# Changing a minibinder against a GCN5-like N-acetyltransferase

Target, a GCN5-like N-acetyltransferase from Rhodanobacteraceae: MIPDHNNRDAVATPPDALRVVPAEPSLHPALLRLRVRPAQRDRVGAMADLLADVTQCPGSEPMAIMHGDAPIGYYRIDASARSVAGRDFAQPAQGLRSLFVDADWQGRGLGARAVALLLEDLAMRHPATRLLVLTVDCDNRAATRMYQRAGFVDGGARYHGGRCGPQQLLLRALP

Starting binder: MRRLVSATLKRRREGDDVVFEVTYTFEDGGRTETRELRASAKVPPAKNLRAIAEAILFEVPGVEAEVDEEELRLRVRPRRD

Predicted structure:
């Protein structure tokens, strides 16, 4: 067994080593080890609960954000934006939930790169979908800016009843 | 039941944001409601308009929205039967 201590190789890894894949059961042990910063725990919840919630949402797709062979983040695509927005949209719409990057990998722009990749993945695997919808806490300015730069707009709707205060609805036209 | 007669759209730049000010006019005495929706100024305007149109359709029942991507125009009107 060779210890992984070569910092030069890790630093030299090209940016396109990042990819998104379905979170198949074989990835679950590694996904369960993902760490959420304490300040984000209320927004994300425990990874075990996130994976368990998928079994209660038919048609949802748990996804892993991969760096090389290691998962470094997670998100979920719901078959319908209704699970996010509480009602249907005029066009075929899916929901994006629970996007986060492991605490040790944050601060590197990887969330924004993951959003770009998941939009490409949706266009390939769900070509009929016209809208991607998510909610974000109104006080989470960093996430709001990240999504807006990826083409999401603030729809003006506010939701109360989340654990962390009011949330805003963001919408992105697809493709 | 309150029916939408028309909607007007203004946009302005605020730093890195584009703010869309939508004013809805209703039949009952010509009442108006105004809302501000925000998008990134770094995203192509046509993509922003499509997303704004969907937000309007989500919030206002019984309307149609048409996006003209070449003229960068959004038109909202009551849905025809």
């Amino acid at each position: 067994m060779i210890p992984d201590h070569n910092n030069r190789d890790a630093v030299a890894t090209p940016p396109d080593a990042l990819r998104v894949v379905p979170a198949e059961p074989s990835l679950h042990p590694a996904l369960l080890r993902l760490r959420v910063r304490p300040a984000q725990r209320d927004r994300v919840g425990a990874m075990a609960d996130l994976l368990a919630d998928v079994t209660q949402c038919p048609g949802s797709e748990p996804m892993a954000i991969m760096h090389g062979d290691a998962p470094i983040g997670y998100y979920r695509i719901d078959a319908s934006a209704r699970s996010v927005a509480g009602r249907d949209f005029a066009q075929p719409a899916q929901g994006l939930r629970s996007l986060f990057v492991d605490a040790d990998w944050q601060g590197r722009g990887l969330g924004a790169r993951a959003v770009a990749l998941l939009l490409e993945d949706l266009a390939m695997r769900h070509p009929a979908t016209r809208l991607l919808v998510l909610t974000v806490d109104c006080d989470n300015r960093a996430a709001t800016r990240m999504y807006q730069r990826a083409g999401f707009v603030d729809g003006g709707a506010r939701y109360h009843g989340g654990r962390c205060g009011p949330q805003q609805l963001l919408l992105r036209a697809l493709p | 039941m309150r029916r939408l007669v028309s909607a007007t759209l203004k946009r302005r730049r605020e730093g890195d944001d584009v703010v869309f000010e939508v004013t809805y006019t209703f039949e009952d005495g010509g009442r108006t409601e105004t809302r501000e929706l925000r998008a990134s100024a770094k995203v192509p305007p046509a993509k922003n308009l499509r997303a704004i149109a969907e937000a309007i359709l989500f919030e206002v029942p019984g309307v149609e929205a048409e996006v003209d991507e070449e003229e960068l125009r959004l038109r909202v009107r009551p849905r025809r039967d």

All structures and binding outcomes here were computed, and none has been tested experimentally.

## Leucine 37 to phenylalanine, glutamate 59 to tryptophan

The model said these changes strengthened the interface. Strand residue 37 lay against target Gly155 before and after. On the binder's helix, Glu59 had only grazed the target, whereas Trp59 hydrogen-bonded to the Gly155 backbone and covered Ala157, Tyr159 and Leu169. The added packing may have helped, though neither change was tested alone. This mutant became the template.

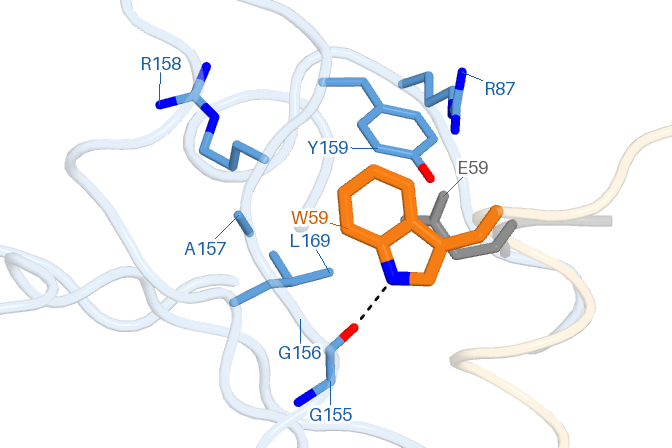
Glutamate 59 to tryptophan near target Gly155, Ala157, Tyr159 and Leu169, with the old side chain gray, the new one orange and target residues blue. Only one of the repeated predictions is pictured each time, with dashes for its possible hydrogen bonds; a bond that most other predictions lack is treated as absent in the text.

## Phenylalanine 58 to histidine

This change greatly weakened the predicted interaction. Helix residue Phe58 had nestled among target Ala85, Arg87, Phe89 and Leu169. Histidine hydrogen-bonded to Arg87 but lost Ala85 and Leu169, suggesting that a smaller, polar ring filled this largely hydrophobic site poorly.

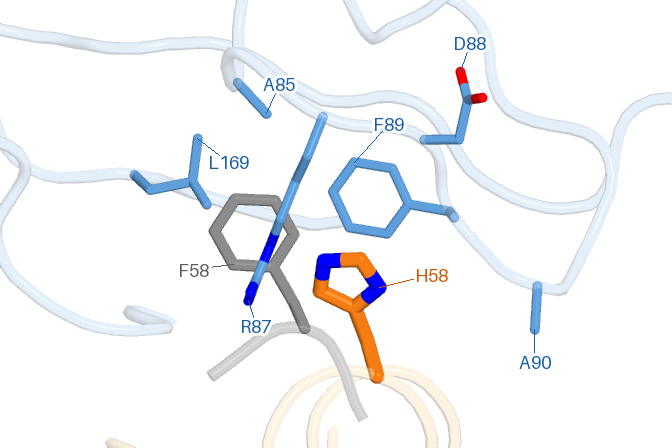
Phenylalanine 58 to histidine near target Ala85, Arg87, Phe89 and Leu169.

## Serine 40 to asparagine, phenylalanine 58 to glutamate, tryptophan 59 to valine

In predicted binding, this mutant was severely impaired. Glu58 formed a salt bridge with target Arg87 but lost Ala85 and Leu169. Val59 gave up tryptophan's packing and hydrogen bond, while strand position 40 stayed marginal. An ion pair apparently could not replace two aromatic side chains.

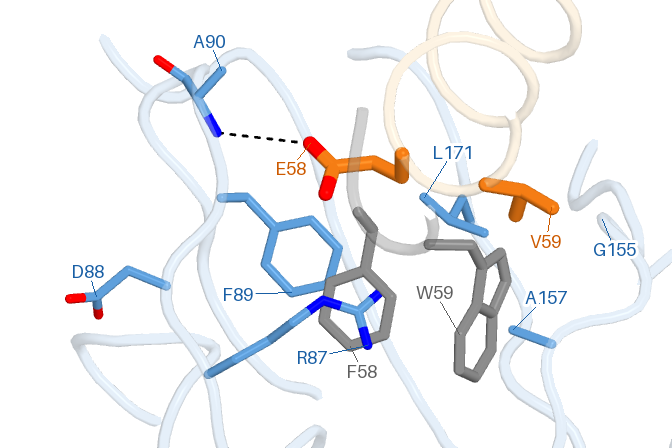
Phenylalanine 58 to glutamate and tryptophan 59 to valine near target Arg87, Phe89 and Ala157.

## Phenylalanine 37 to isoleucine, phenylalanine 58 to glutamate, tryptophan 59 to valine

With these changes, modelled binding fell sharply. Ile37 still met target Gly155. Glu58 paired with target Arg87 and hydrogen-bonded to Tyr159, but left Ala85 and Phe89, and Val59 kept only Ala157. Lost aromatic packing was again the likely cause.

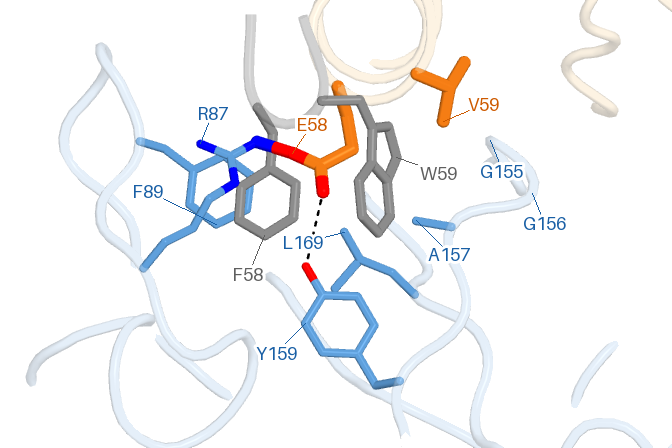
Phenylalanine 58 to glutamate and tryptophan 59 to valine near target Arg87, Ala157 and Tyr159.

## Arginine 35 to glutamate, arginine 50 to histidine, glutamate 54 to tryptophan

Carrying these changes, the binder formed a weaker predicted interaction than the template. Glu35 gained a hydrogen bond to the target's Ala157 backbone, and Trp54 added target Arg130 to glutamate's partners, Gln91 and Leu131. However, His50 drew back from target Ala173, and binder Arg38 lost its backbone pairing with target Asp154. No single change could be blamed.

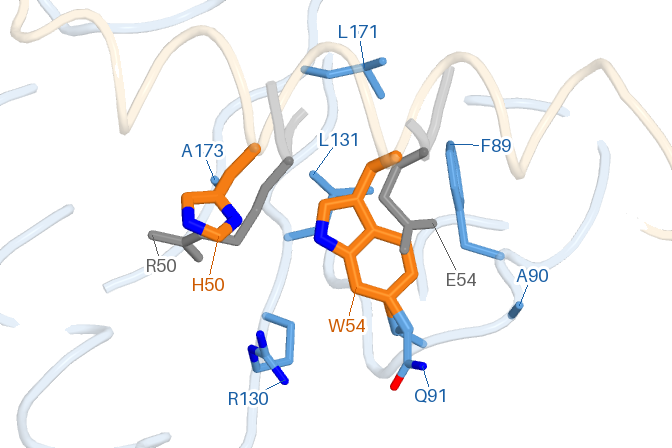
Glutamate 54 to tryptophan and arginine 50 to histidine near target Gln91, Arg130, Leu131 and Ala173.

## Arginine 35 to leucine, glutamate 54 to arginine, alanine 55 to tryptophan

This mutant was predicted to bind about as well as the template, but in a different pose. Arg54 left target Gln91 and Leu131 for salt bridges with Asp49 and Asp53. Trp55 met target His28, Leu32, Ala48 and Leu51, and Leu35 met Pro29. The tie therefore said little about the original site, and the template was kept.

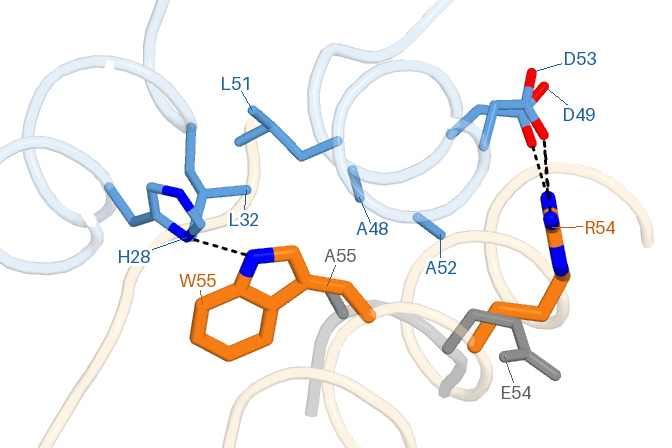
Glutamate 54 to arginine and alanine 55 to tryptophan near target His28, Leu32, Asp49 and Asp53, with the old binder laid onto the new pose.

## Phenylalanine 58 to glutamate, tryptophan 59 to valine

The model said this pair greatly weakened the interface. Glu58 again bonded to target Arg87 and Tyr159 without reaching Ala85 or Phe89, and Val59 retained only Ala157. The pair thus sufficed for a large loss without changes at 37 or 40.

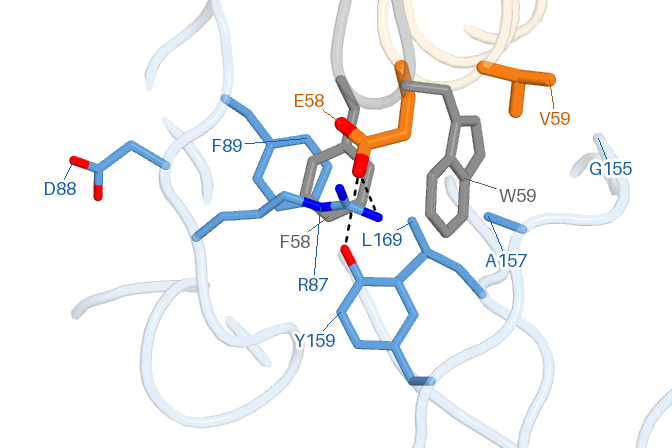
Phenylalanine 58 to glutamate and tryptophan 59 to valine near target Arg87, Phe89, Tyr159 and Leu169.

## Aspartate 17 to glutamine

This change left the predicted interaction essentially alone. Strand residue Asp17 had no stable partner in the template, and glutamine hydrogen-bonded to target Gln148. Such a bond may merely replace one with water. The change was not kept.

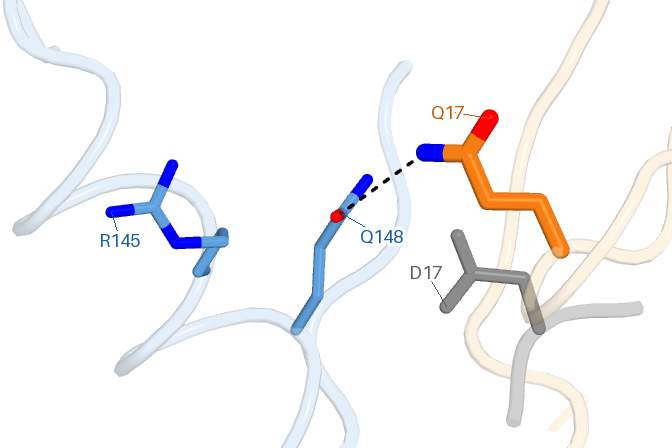
Aspartate 17 to glutamine near target Arg145 and Gln148.

## Arginine 38 to valine, glutamate 54 to leucine, phenylalanine 58 to methionine

Modelled binding was badly impaired in this mutant. Val38 traded backbone pairing with target Asp154 for a bond to Gln148. Leu54 kept glutamate's neighbors and added target Ala173, while Met58 kept phenylalanine's except Ala85. These modest shifts did not clearly explain so large a loss.

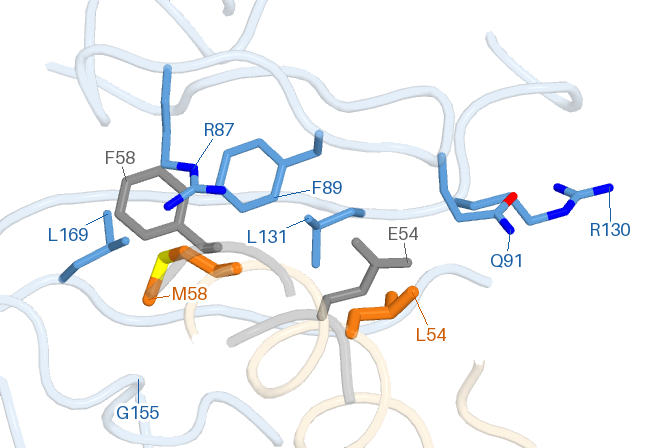
Phenylalanine 58 to methionine and glutamate 54 to leucine near target Arg87, Phe89, Gln91 and Leu131.

## Arginine 38 to glutamine

With this change, predicted binding stayed about level. Gln38 preserved the strand's hydrogen bond to target Asp154, a link between backbones that needs no particular side chain. The template retained arginine.

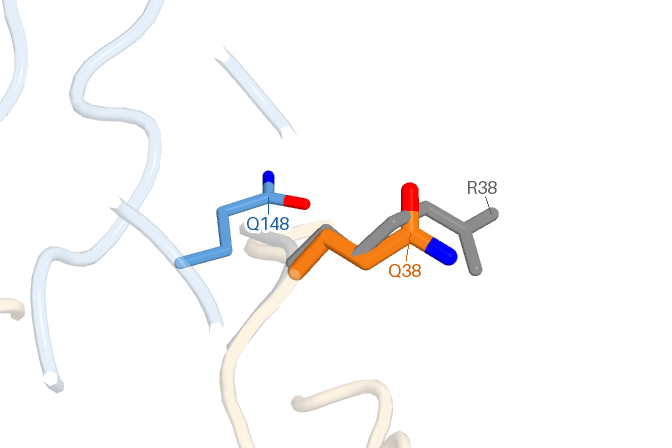
Arginine 38 to glutamine near target Gln148.

## Lysine 47 to glutamine

Carrying glutamine 47, the binder formed a stronger predicted interaction than the template. On the helix, Lys47 had hydrogen-bonded to the target's Pro175 backbone but sat near the positive Arg172. Neutral glutamine hydrogen-bonded to that arginine and rested against Pro175, probably relieving repulsion. Binder Arg50 also gained hydrogen bonds to target Gln91 and Arg130. This mutant became the template.

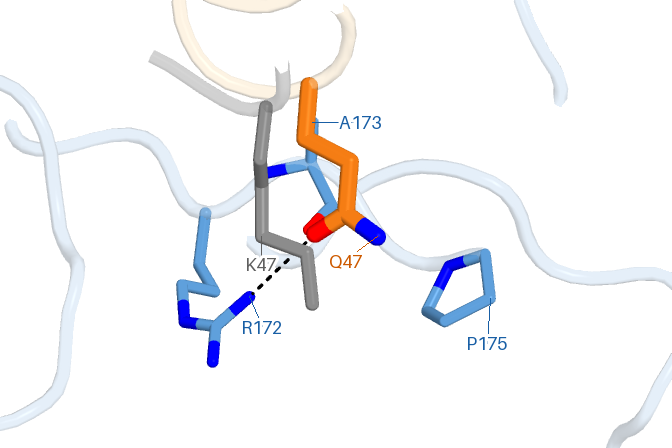
Lysine 47 to glutamine near target Arg172 and Pro175.

## Arginine 38 to glutamate, arginine 50 to methionine, phenylalanine 58 to valine

This mutant was predicted to be a far worse binder than the template. Glu38 lost the pairing with target Asp154, Met50 could not reproduce arginine's hydrogen bonds, and the short Val58 lost target Ala85 and Phe89. Any of these could have contributed.

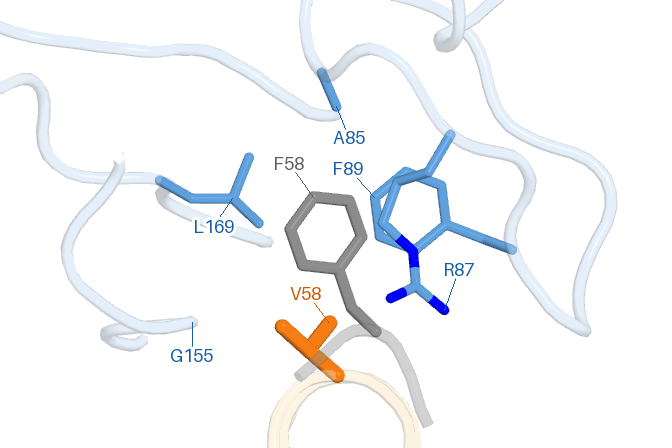
Phenylalanine 58 to valine near target Ala85, Arg87, Phe89 and Leu169.

## Arginine 38 to leucine, tryptophan 59 to histidine

The model said these changes left the interface about as strong as before. Leu38 lost the pairing with target Asp154. His59 kept the hydrogen bond to target Gly155 but shed tryptophan's packing along Gly156 to Arg158. Neither lost feature seemed essential, and the template stood.

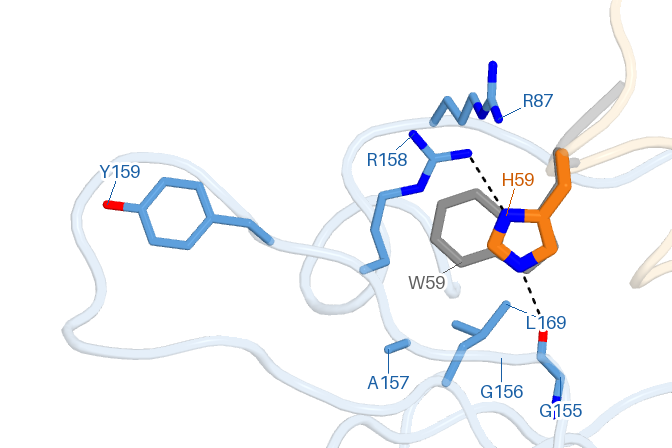
Tryptophan 59 to histidine near target Gly155, Gly156, Ala157 and Arg158.

## Glutamate 54 to aspartate

This change greatly weakened the predicted interaction. Glu54 had lain against target Phe89, Ala90, Gln91 and Leu131, hydrogen-bonding to the backbones of Ala90 and Gln91. Aspartate still bonded to Gln91 but missed Phe89 and Ala90, and binder Gln47 and Arg50 lost hydrogen bonds too. With the charge unchanged, shorter reach was the likely problem.

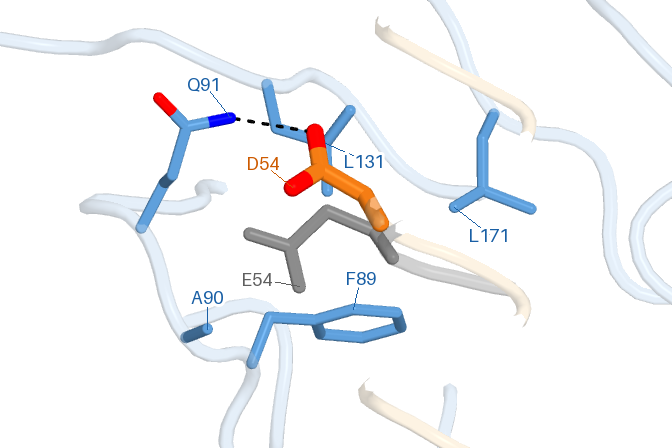
Glutamate 54 to aspartate near target Phe89, Ala90, Gln91 and Leu131.

## Glutamate 54 to isoleucine

In predicted binding, this mutant was impaired. Isoleucine kept most of the packing, but its hydrocarbon side chain could not hydrogen-bond to the target backbone. Binder Gln47 and Arg50 again lost bonds. The position appeared to need a polar tip as well as length.

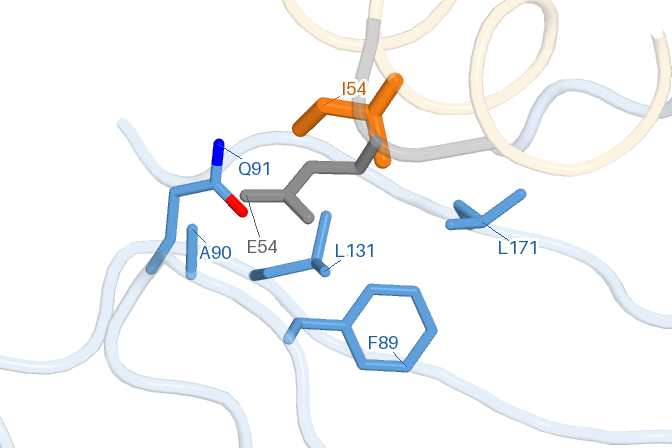
Glutamate 54 to isoleucine near target Phe89, Ala90, Gln91 and Leu131.

## Asparagine 48 to leucine, alanine 55 to phenylalanine, tryptophan 59 to aspartate

With these changes, modelled binding rose. Helix residues Asn48 and Ala55 had only skimmed the target. Leu48 now pressed on target Val153, and Phe55 spread across Val153, Gly155, Leu169, Leu170 and Leu171. Asp59 surrendered tryptophan's contacts, and Gln47 switched from target Arg172 to the Gly151 backbone. Covering the hydrophobic strands plausibly outweighed the losses, though no change was isolated. This mutant became the template.

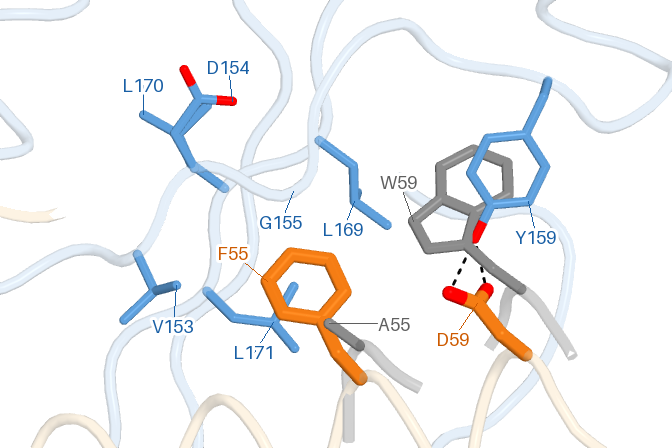
Alanine 55 to phenylalanine and tryptophan 59 to aspartate near target Val153, Gly155, Leu169 and Leu171.

## Aspartate 16 to glutamine, valine 43 to threonine, phenylalanine 58 to leucine

This mutant was predicted to be a worse binder than the template. In the binder's loops, Gln16 lost a faint touch on target Arg145, and Thr43 still met target Gly151. Leu58 kept only Arg87 from phenylalanine's site, making it the likeliest cause.

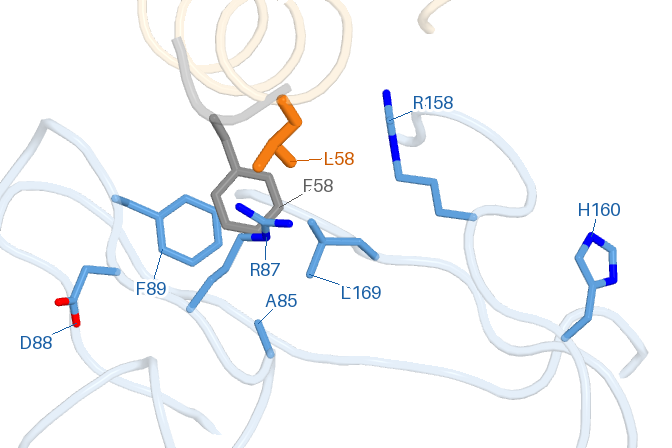
Phenylalanine 58 to leucine near target Ala85, Arg87, Phe89 and Leu169.

## The best design and what the target wants

The best design was the last template, predicted to bind far better than the start, with a confidently modelled interface. It carried leucine 37 to phenylalanine, lysine 47 to glutamine, asparagine 48 to leucine, alanine 55 to phenylalanine and glutamate 59 to aspartate.

Final binder: MRRLVSATLKRRREGDDVVFEVTYTFEDGGRTETREFRASAKVPPAQLLRAIAEFILFDVPGVEAEVDEEELRLRVRPRRD

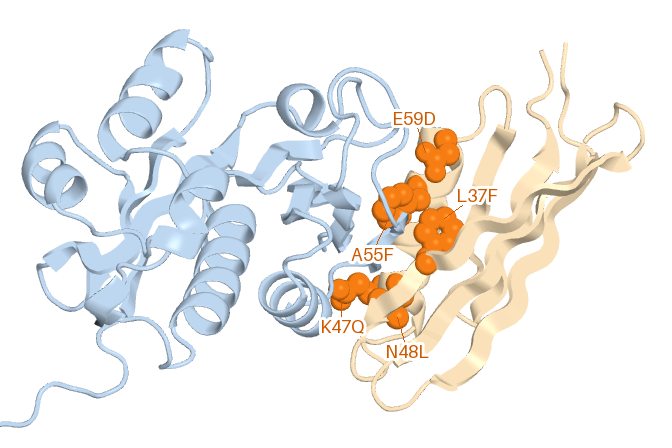
The final complex, with the target pale blue, the binder pale orange and side chains that differ from the start as orange spheres.

The predictions favored hydrophobic coverage of the target's strands around Val153, Gly155 and Leu169 to Leu171, supplied by binder Phe37, Leu48 and Phe55, although their separate contributions remained unknown. They favored phenylalanine at binder position 58, against target Ala85, Arg87, Phe89 and Leu169; every mutant replacing it fared worse. Position 54 was best served by glutamate, long and polar enough to bond to the target's Gln91 backbone, and position 47 by neutral glutamine. Positions 17, 38 and 59 appeared more tolerant.

The predictions argued against a positive charge beside target Arg172, a shorter or purely hydrophobic side chain at binder position 54, and trading the aromatic packing at 58 for polar contacts.